Q: The target here is a LysM peptidoglycan-binding domain-containing protein from Anaerolineae, and the binder is an 86-residue minibinder. The sequence may be only one domain of the full protein.
Target sequence: MTQKDPFREAREKIRRQQEARKNQESTRQHDAAVKAQKELMDRRLAAARAKAAQRAKEEQIAQEKATLPVEYTVQPGDSLSAIALKFYGNAAYWEVIYQANRKRIGNNPSLIQVGQVLTIPKLD
Starting binder sequence: MEETEEERERRRRAKTFFRNLYDDAKALVEEMKKKGIDASEGENFIKSIETIRKKAEKMSVEVLEFNEDDMSRIFMRFLEEFRKSQ

Folding the sequences together gives this model.
Amino acid sequence: MTQKDPFREAREKIRRQQEARKNQESTRQHDAAVKAQKELMDRRLAAARAKAAQRAKEEQIAQEKATLPVEYTVQPGDSLSAIALKFYGNAAYWEVIYQANRKRIGNNPSLIQVGQVLTIPKLD
Amino acid sequence: MEETEEERERRRRAKTFFRNLYDDAKALVEEMKKKGIDASEGENFIKSIETIRKKAEKMSVEVLEFNEDDMSRIFMRFLEEFRKSQ
Repeated sequence: MTQKDPFREAREKIRRQQEARKNQESTRQHDAAVKAQKELMDRRLAAARAKAAQRAKEEQIAQEKATLPVEYTVQPGDSLSAIALKFYGNAAYWEVIYQANRKRIGNNPSLIQVGQVLTIPKLD
Repeated sequence: MEETEEERERRRRAKTFFRNLYDDAKALVEEMKKKGIDASEGENFIKSIETIRKKAEKMSVEVLEFNEDDMSRIFMRFLEEFRKSQ
């Protein structure tokens, strides 16, 4: 049941979106042109929204960095790497969090628990 | 430095894993952008992979494999969230 390949699913989705409908032999050149213009506009709107959302996330991360250090309560599904991704924008910095909380976490950085309070230090 | 042959093989396998993960993460981010989905966390995840790859020769094999496990879990969560948003 856990055999799903997320990488394969993502690739398959791309292929389905590339499925070309070649039934456009149309005396409806006008309709095809209108449709193409609408699709271009829709793609531009979608790209603008994605860019705005990305920019908002970048501002949130920058704001959170400006407030470090903070206390953070471990949530379901967290790992130190996921927390580092959230607060630093880079999961590879989990060791900074681990060292700041070594006494509370102990010798195994994988063993953080929901409800545990960790100090998220400022990056030096 | 003085890695054993076993450690050298483990490091090579981990480096291959991160190369493949980078490619897969880029494909996911491109798909998210096409659908207008916020890809900022995916971009940061890609940056995380790049950081690990740059340090891969200097990390102990144990730490490199720890990163492999954690990054796998994070990527699987991204794929699950993407699937649910469809």
What kind of surface does the binder face?

A: LysM domains are best known for binding peptidoglycan and related sugars. The modelled site has two parts. One is a long helix, where Ala46, Ala50, Ala53, Gln54, Lys57, Glu58 and Ile61 line up. The other is the LysM fold, with Leu80, Ser81, Ala82, Leu85, Trp94 and Glu95 in helices, and Gly77 to Ser79, Gly89 to Ala92, Pro109 and Ser110 in loops. It is a mixed surface: small nonpolar patches, one large aromatic ring, and scattered polar and charged groups. The binder meets it mostly with its helices 2 and 3. Every structure and every binding effect discussed here is inferred by computation; none is an experimental observation.

Q: Take the binder's Phe45, on helix 2. What does F45M do?

A: It scores far below the template, with predicted binding greatly reduced. Phe45 only grazes the target's Leu85 to begin with, and the model finds no trustworthy placement for the Met45 version, so there are no new contacts to compare. So slight a contact does not explain so large a drop. Phe45 may matter more for packing inside the binder, though that is an inference. The template stays as it is.

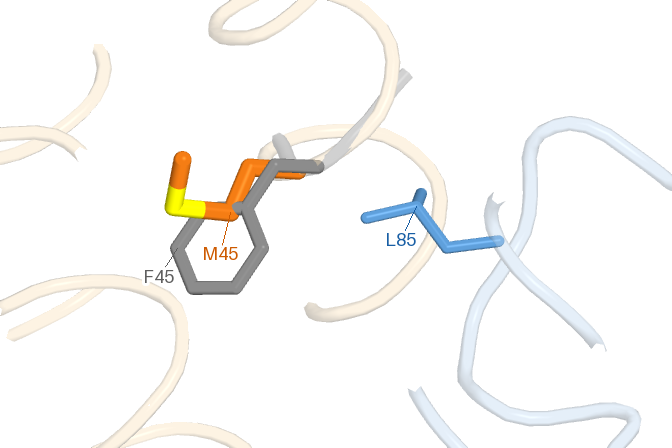
Close-up of F45M near the target's Leu85, with the old side chain in gray, the new one in orange and the target in blue. Throughout, dashed lines are the polar contacts of just the one model drawn; only those that persist from model to model count as bonds in the text.

Q: Next is F75V, on helix 3 of the binder.

A: Predicted binding is greatly reduced, and the template is kept. Phe75 has no steady contact with the target, and with Val75 the model cannot place the binder reliably. Since no interface contact is at stake, the likely reason is internal: valine is smaller than phenylalanine and may leave the binder's own packing underfilled.

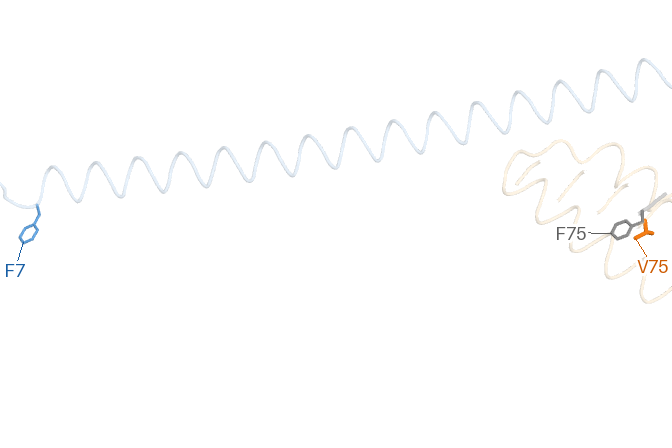
Close-up of F75V, with the target's Phe7 drawn.

Q: Now two mutations together: N44E on helix 2 and I74M on helix 3.

A: The pair scores far below the template, which is not replaced. Asn44 rests against the target's Gly89, while Ile74 sits on Ser81 and Ala82. With both changed, no dependable pose emerges. Glutamate adds a negative charge and methionine a more flexible side chain, but this round cannot say which mutation does the damage.

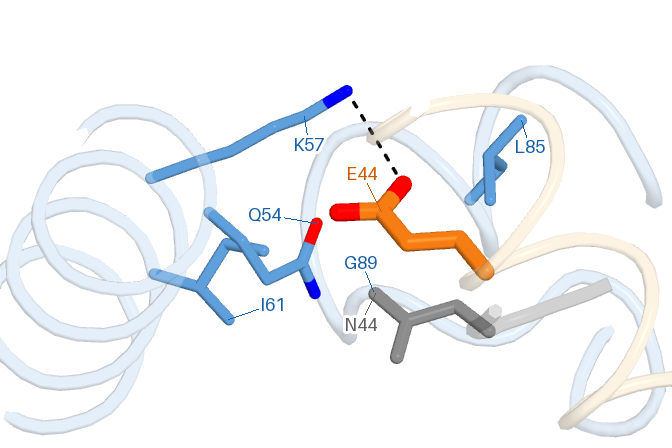
Close-up of N44E, with the target's Gln54, Lys57, Ile61, Leu85 and Gly89 drawn.

Q: Another pair: L21R on helix 1 and E41Q on helix 2. What happens to the template?

A: It stays, because the double mutant scores below it and predicted binding is reduced. Neither Leu21 nor Glu41 has a steady target contact beforehand. Afterwards Arg21 still has none, and Gln41 just brushes Lys57. The binder also settles slightly differently: Met71 gains contact with Ala91, while Ser48 loses its packing against Asn90. One possible factor is that glutamine lacks the negative charge that could attract Lys57, but the two mutations are not separated here.

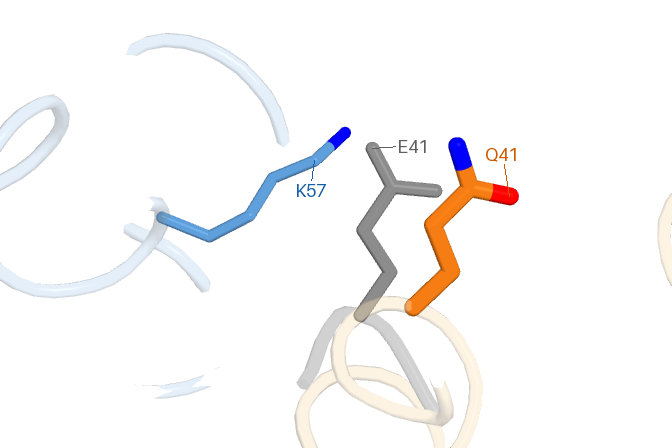
Close-up of E41Q beside the target's Lys57.

Q: Back to position 44 with a single mutation, N44Q.

A: This one scores far below the template, so Asn44 remains. Asn44 packs against Gly89, and the Gln44 version yields no pose worth reading. Glutamine keeps the same polar amide on a longer chain, so the extra length may be what fits poorly beside Gly89.

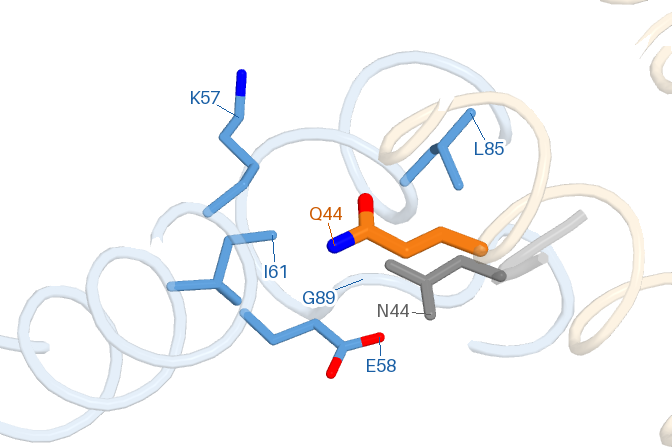
Close-up of N44Q, with the target's Lys57, Glu58, Ile61, Leu85 and Gly89 drawn.

Q: And Leu21 on its own, as L21F?

A: Predicted binding is essentially unchanged, and the template carries on with Leu21. Neither Leu21 nor Phe21 makes a steady contact with the target, although the modelled pose moves a little. Both side chains are nonpolar, which may be why helix 1 accepts the swap.

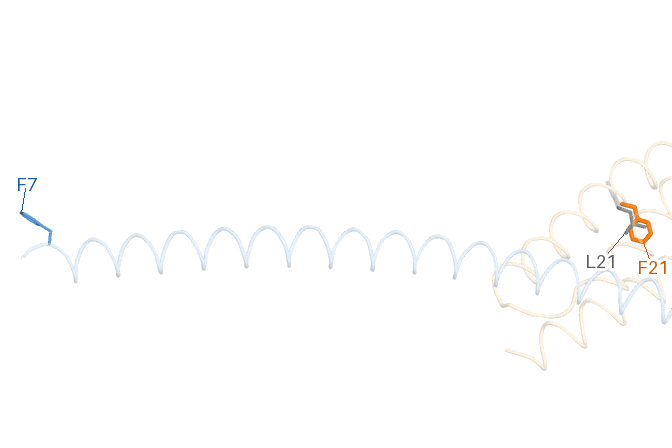
Close-up of L21F, with the target's Phe7 drawn.

Q: What about F66D, on helix 3?

A: It scores far below the template, and Phe66 is retained. Phe66 lies against the target's Trp94 and Pro109, a nonpolar, partly aromatic surface. Once aspartate takes its place, the model loses confidence in where the binder sits. The likely reason is plain: a small, charged side chain is a poor partner for that greasy patch.

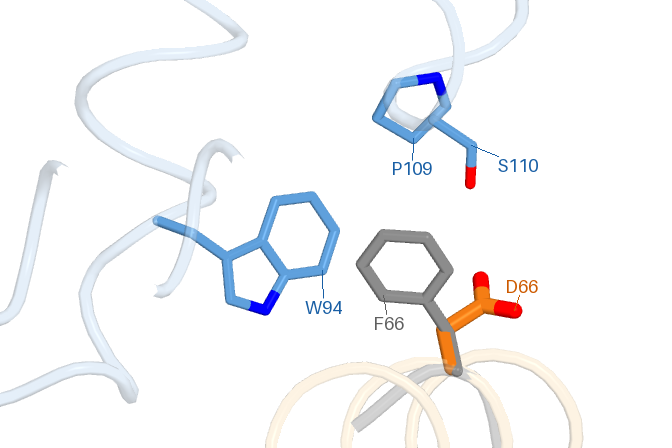
Close-up of F66D laid onto the earlier design's pose, with the target's Trp94, Pro109 and Ser110 drawn.

Q: D38L changes the loop before helix 2. How does it fare?

A: It makes no real difference to predicted binding, so Asp38 stays in the template. Asp38 touches Ala53 and forms a salt bridge with Lys57. Leu38 gives up both and packs on Gln54 instead, as the pose shifts. The new nonpolar contact may roughly offset the lost charge pairing, which would suggest that this salt bridge is not essential.

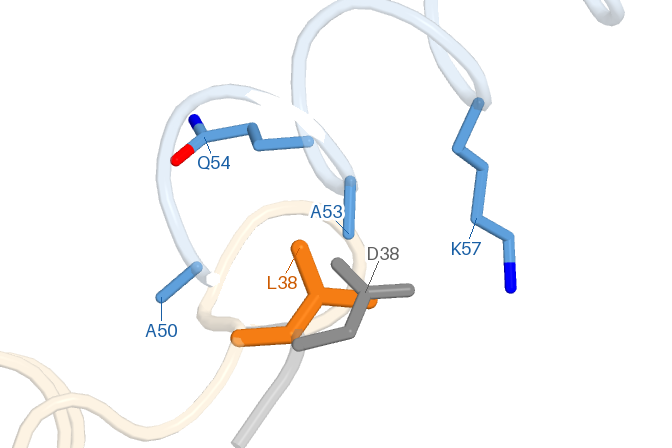
Close-up of D38L, with the target's Ala50, Ala53, Gln54 and Lys57 drawn.

Q: Then M71F, on helix 3.

A: Predicted binding is improved, and Phe71 joins the template. Met71 makes only a glancing contact with Ala91, whereas Phe71 packs on both Ala91 and Ala92, with a small shift in pose. The larger nonpolar side chain probably covers more of this alanine surface.

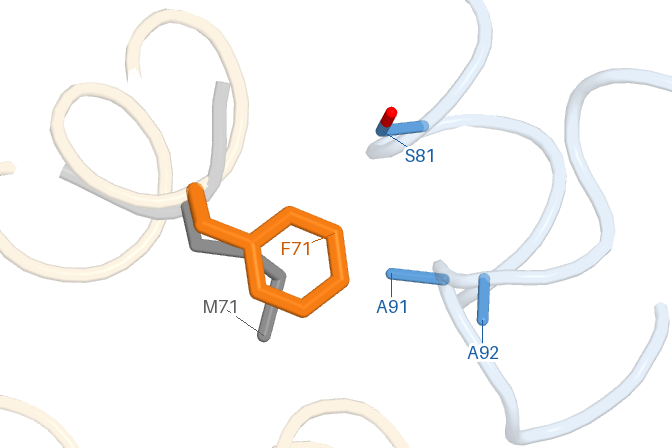
Close-up of M71F, with the target's Ser81, Ala91 and Ala92 drawn.

Q: With Phe71 in place, what does E41S do on helix 2?

A: It scores below the template, with predicted binding reduced, so Glu41 is kept. In the current template Glu41 packs on Leu85. Ser41 merely skims Leu85 and Lys57. Serine is shorter and uncharged, so it probably offers less to both neighbors.

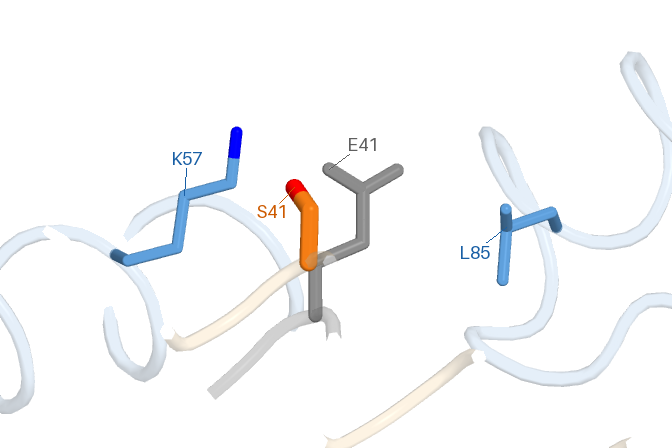
Close-up of E41S, with the target's Lys57 and Leu85 drawn.

Q: D69N, on helix 3, swaps a charged side chain for a neutral one of similar size. What is the result?

A: Predicted binding is improved, and Asn69 enters the template alongside Phe71. Yet neither Asp69 nor Asn69 has a steady target contact. The one recorded gain is elsewhere, where Ser40 on helix 2 now packs on Gln54. The contacts do not show why removing this negative charge helps.

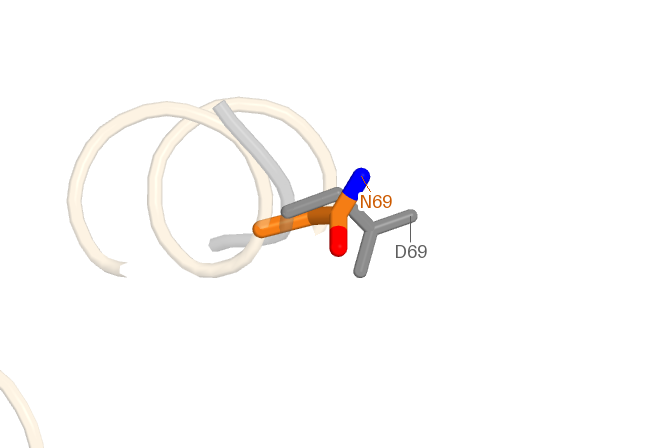
Close-up of D69N, where no target residue is close enough to be drawn.

Q: Phe45 again, this time as F45V.

A: The mutant scores below the template, which keeps Phe45. The contact itself scarcely changes, since Phe45 and Val45 both just graze Leu85. As valine is smaller, lost packing within the binder is a plausible cause, but the interface does not show it directly.

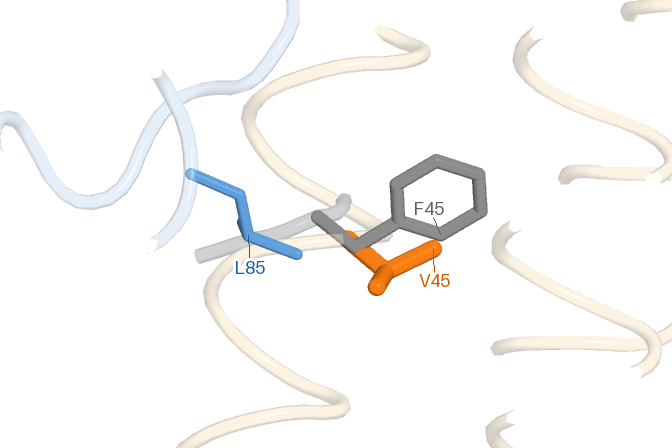
Close-up of F45V near the target's Leu85.

Q: And F45A, which trims the side chain further?

A: Predicted binding is greatly reduced, and the template holds. Ala45 loses even the faint touch on Leu85. Nearby, Glu41 leaves Leu85 and forms a salt bridge with Lys57, a gain that clearly does not compensate. Alanine removes most of the nonpolar bulk of phenylalanine, which is the likeliest reason for the drop.

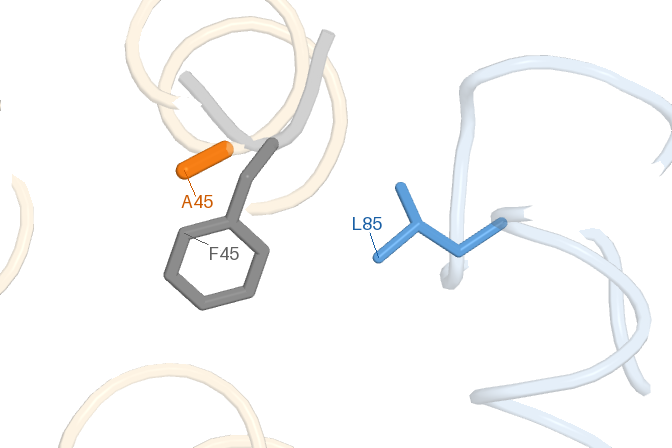
Close-up of F45A near the target's Leu85.

Q: S48N is also on helix 2. Does the template change?

A: No. The mutant scores far below it, and Ser48 stays. Ser48 packs on Asn90 and Ala91, with hydrogen bonds to Asn90 and to the backbone of Ala91. With Asn48 the model offers no reliable pose. Asparagine can also form hydrogen bonds, so its greater size is the likelier problem in what seems to be a close-fitting spot.

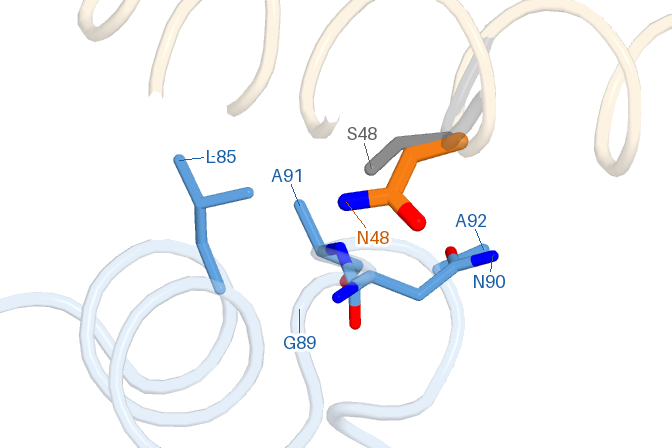
Close-up of S48N laid onto the earlier design's pose, with the target's Leu85, Gly89, Asn90, Ala91 and Ala92 drawn.

Q: What does adding a hydroxyl do in F78Y, on helix 3?

A: It lowers the score, and predicted binding is reduced, so Phe78 remains. Phe78 and Tyr78 alike make only light contact with Leu85, while Lys33 on helix 1 gains contact with Ala50. The added polar group may be unwelcome beside nonpolar Leu85, but the contacts offer little direct support for that.

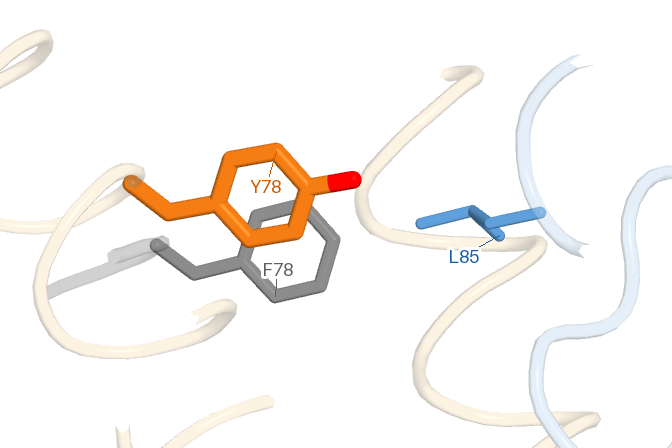
Close-up of F78Y near the target's Leu85.

Q: T51S, on helix 2, is a small change: threonine loses a methyl group.

A: Even so, it scores far below the template, and Thr51 is retained. Thr51 forms a hydrogen bond with Asn90 and packs on Ala92. Ser51 keeps the hydrogen bond but loses the packing, and Phe71 loses its contact with Ala92 as well. The missing methyl probably weakens the nonpolar contact around Ala92, so the hydrogen bond alone seems not to be enough.

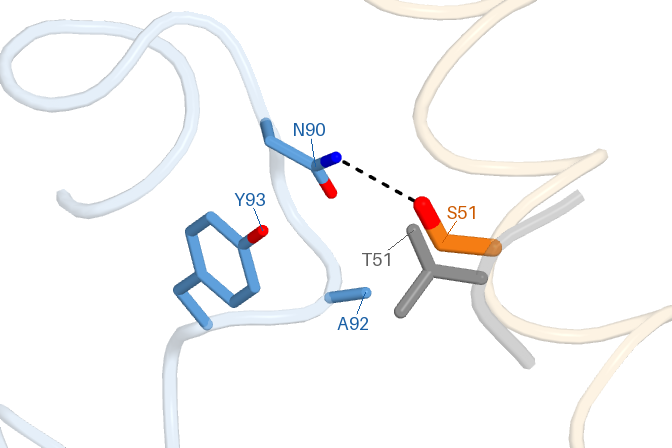
Close-up of T51S, with the target's Asn90, Ala92 and Tyr93 drawn.

Q: The next round combines N44L on helix 2 with N67S on helix 3.

A: The pair scores above the template, with predicted binding improved, and both mutations are carried forward. Asn44 touches only Gly89, while Leu44 packs on Lys57 as well. Ser67 keeps the hydrogen bond to Trp94 that Asn67 makes. Elsewhere, Val63 gains packing on Trp94 and Glu95, and Asp70 gains a hydrogen bond to the backbone of Ser81; Asp38 loses its contact with Ala53. Leucine's nonpolar bulk may contribute, but the two mutations are never tested apart, so neither can claim the gain.

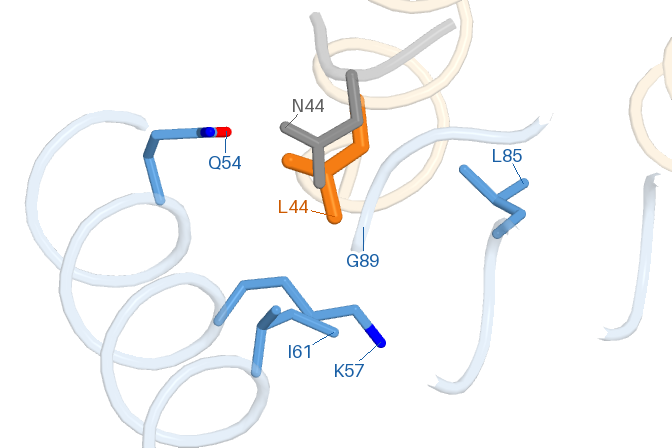
Close-up of N44L, with the target's Gln54, Lys57, Ile61, Leu85 and Gly89 drawn.

Q: Now F45L on helix 2 together with V63A on helix 3.

A: Predicted binding is about the same, and the template stays unaltered. Leu45 grazes Leu85 much as Phe45 does. Ala63 still packs on Trp94 but no longer on Glu95, as expected for a smaller side chain. Around them, Glu41 swaps Leu85 for packing and a salt bridge with Lys57, Leu44 gains contact with Leu85, and Arg73 loses its hydrogen bond to the backbone of Asp78. These gains and losses may balance, but the separate effect of each mutation stays hidden.

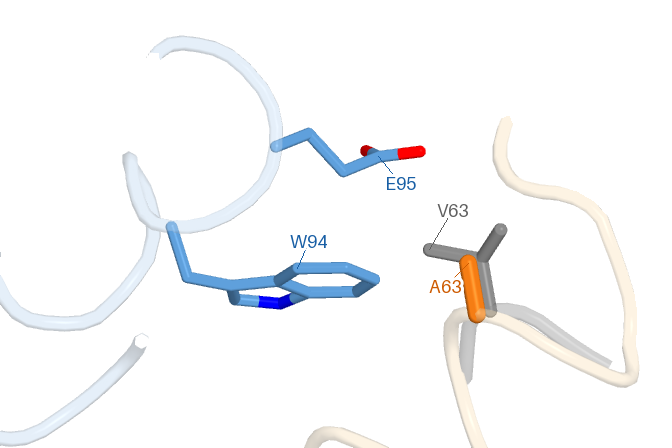
Close-up of V63A, with the target's Trp94 and Glu95 drawn.

Q: And F71L, which revisits the position where phenylalanine replaced methionine?

A: Predicted binding is unchanged, so Phe71 stays. Phe71 packs on Ser81, Ala91 and Ala92, whereas Leu71 holds on to Ala91 alone, and Arg73 again loses its hydrogen bond to the backbone of Asp78. Despite the thinner contacts, leucine keeps pace, perhaps because it is still a sizeable nonpolar side chain. An aromatic ring does not appear to be strictly needed here.

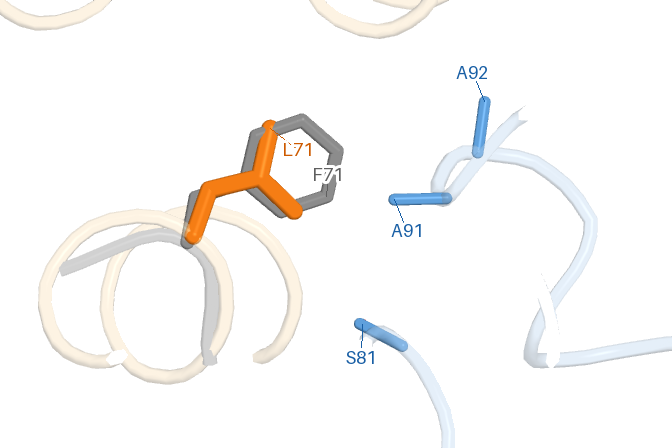
Close-up of F71L, with the target's Ser81, Ala91 and Ala92 drawn.

Q: Which design stands as the overall best, and how does it compare with the start?

A: It is the template carrying M71F, D69N, N44L and N67S. Its predicted binding is greatly improved over the starting design, and its interface is modelled with confidence.
Best design sequence: MEETEEERERRRRAKTFFRNLYDDAKALVEEMKKKGIDASEGELFIKSIETIRKKAEKMSVEVLEFSENDFSRIFMRFLEEFRKSQ

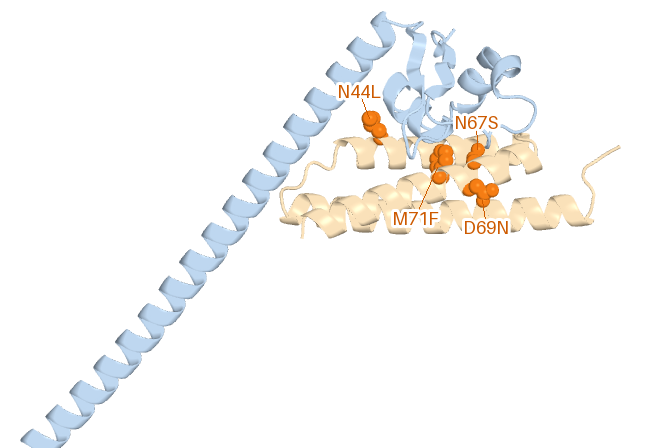
The whole final complex, with the target in pale blue, the binder in pale orange and the side chains that differ from the start shown as orange spheres.

Q: So what does this target want from a binder?

A: The predictions favor nonpolar side chains over its nonpolar patches. Phe66 covers Trp94 and Pro109, and a charge there is strongly disfavored. Position 71 calls for a sizeable nonpolar group over Ala91 and Ala92: phenylalanine improves on methionine, and leucine does about as well as phenylalanine.

Around Asn90 to Ala92, fit matters as much as hydrogen bonding. The predictions favor small Ser48 over asparagine, and Thr51, with its methyl, over serine. Position 41 favors glutamate over serine; glutamine also does worse there, but only alongside L21R.

At position 44, glutamine is a poor choice. Leucine looks promising beside Lys57 and Gly89, though it is tested only with N67S. Serine at 67 keeps the hydrogen bond to Trp94, with the same caveat. Ile74 sits on Ser81 and Ala82, but its only replacement comes paired with N44E, so its own importance is unsettled.

Some positions matter without much target contact. Phe75 should not shrink to valine, and Phe45 should not become methionine, valine or alanine; leucine at 45 is tolerated, at least together with V63A. Phe78 is favored over tyrosine. Asn69 is favored over aspartate, for reasons the contacts leave open. The salt bridge from Asp38 to Lys57, by contrast, appears dispensable.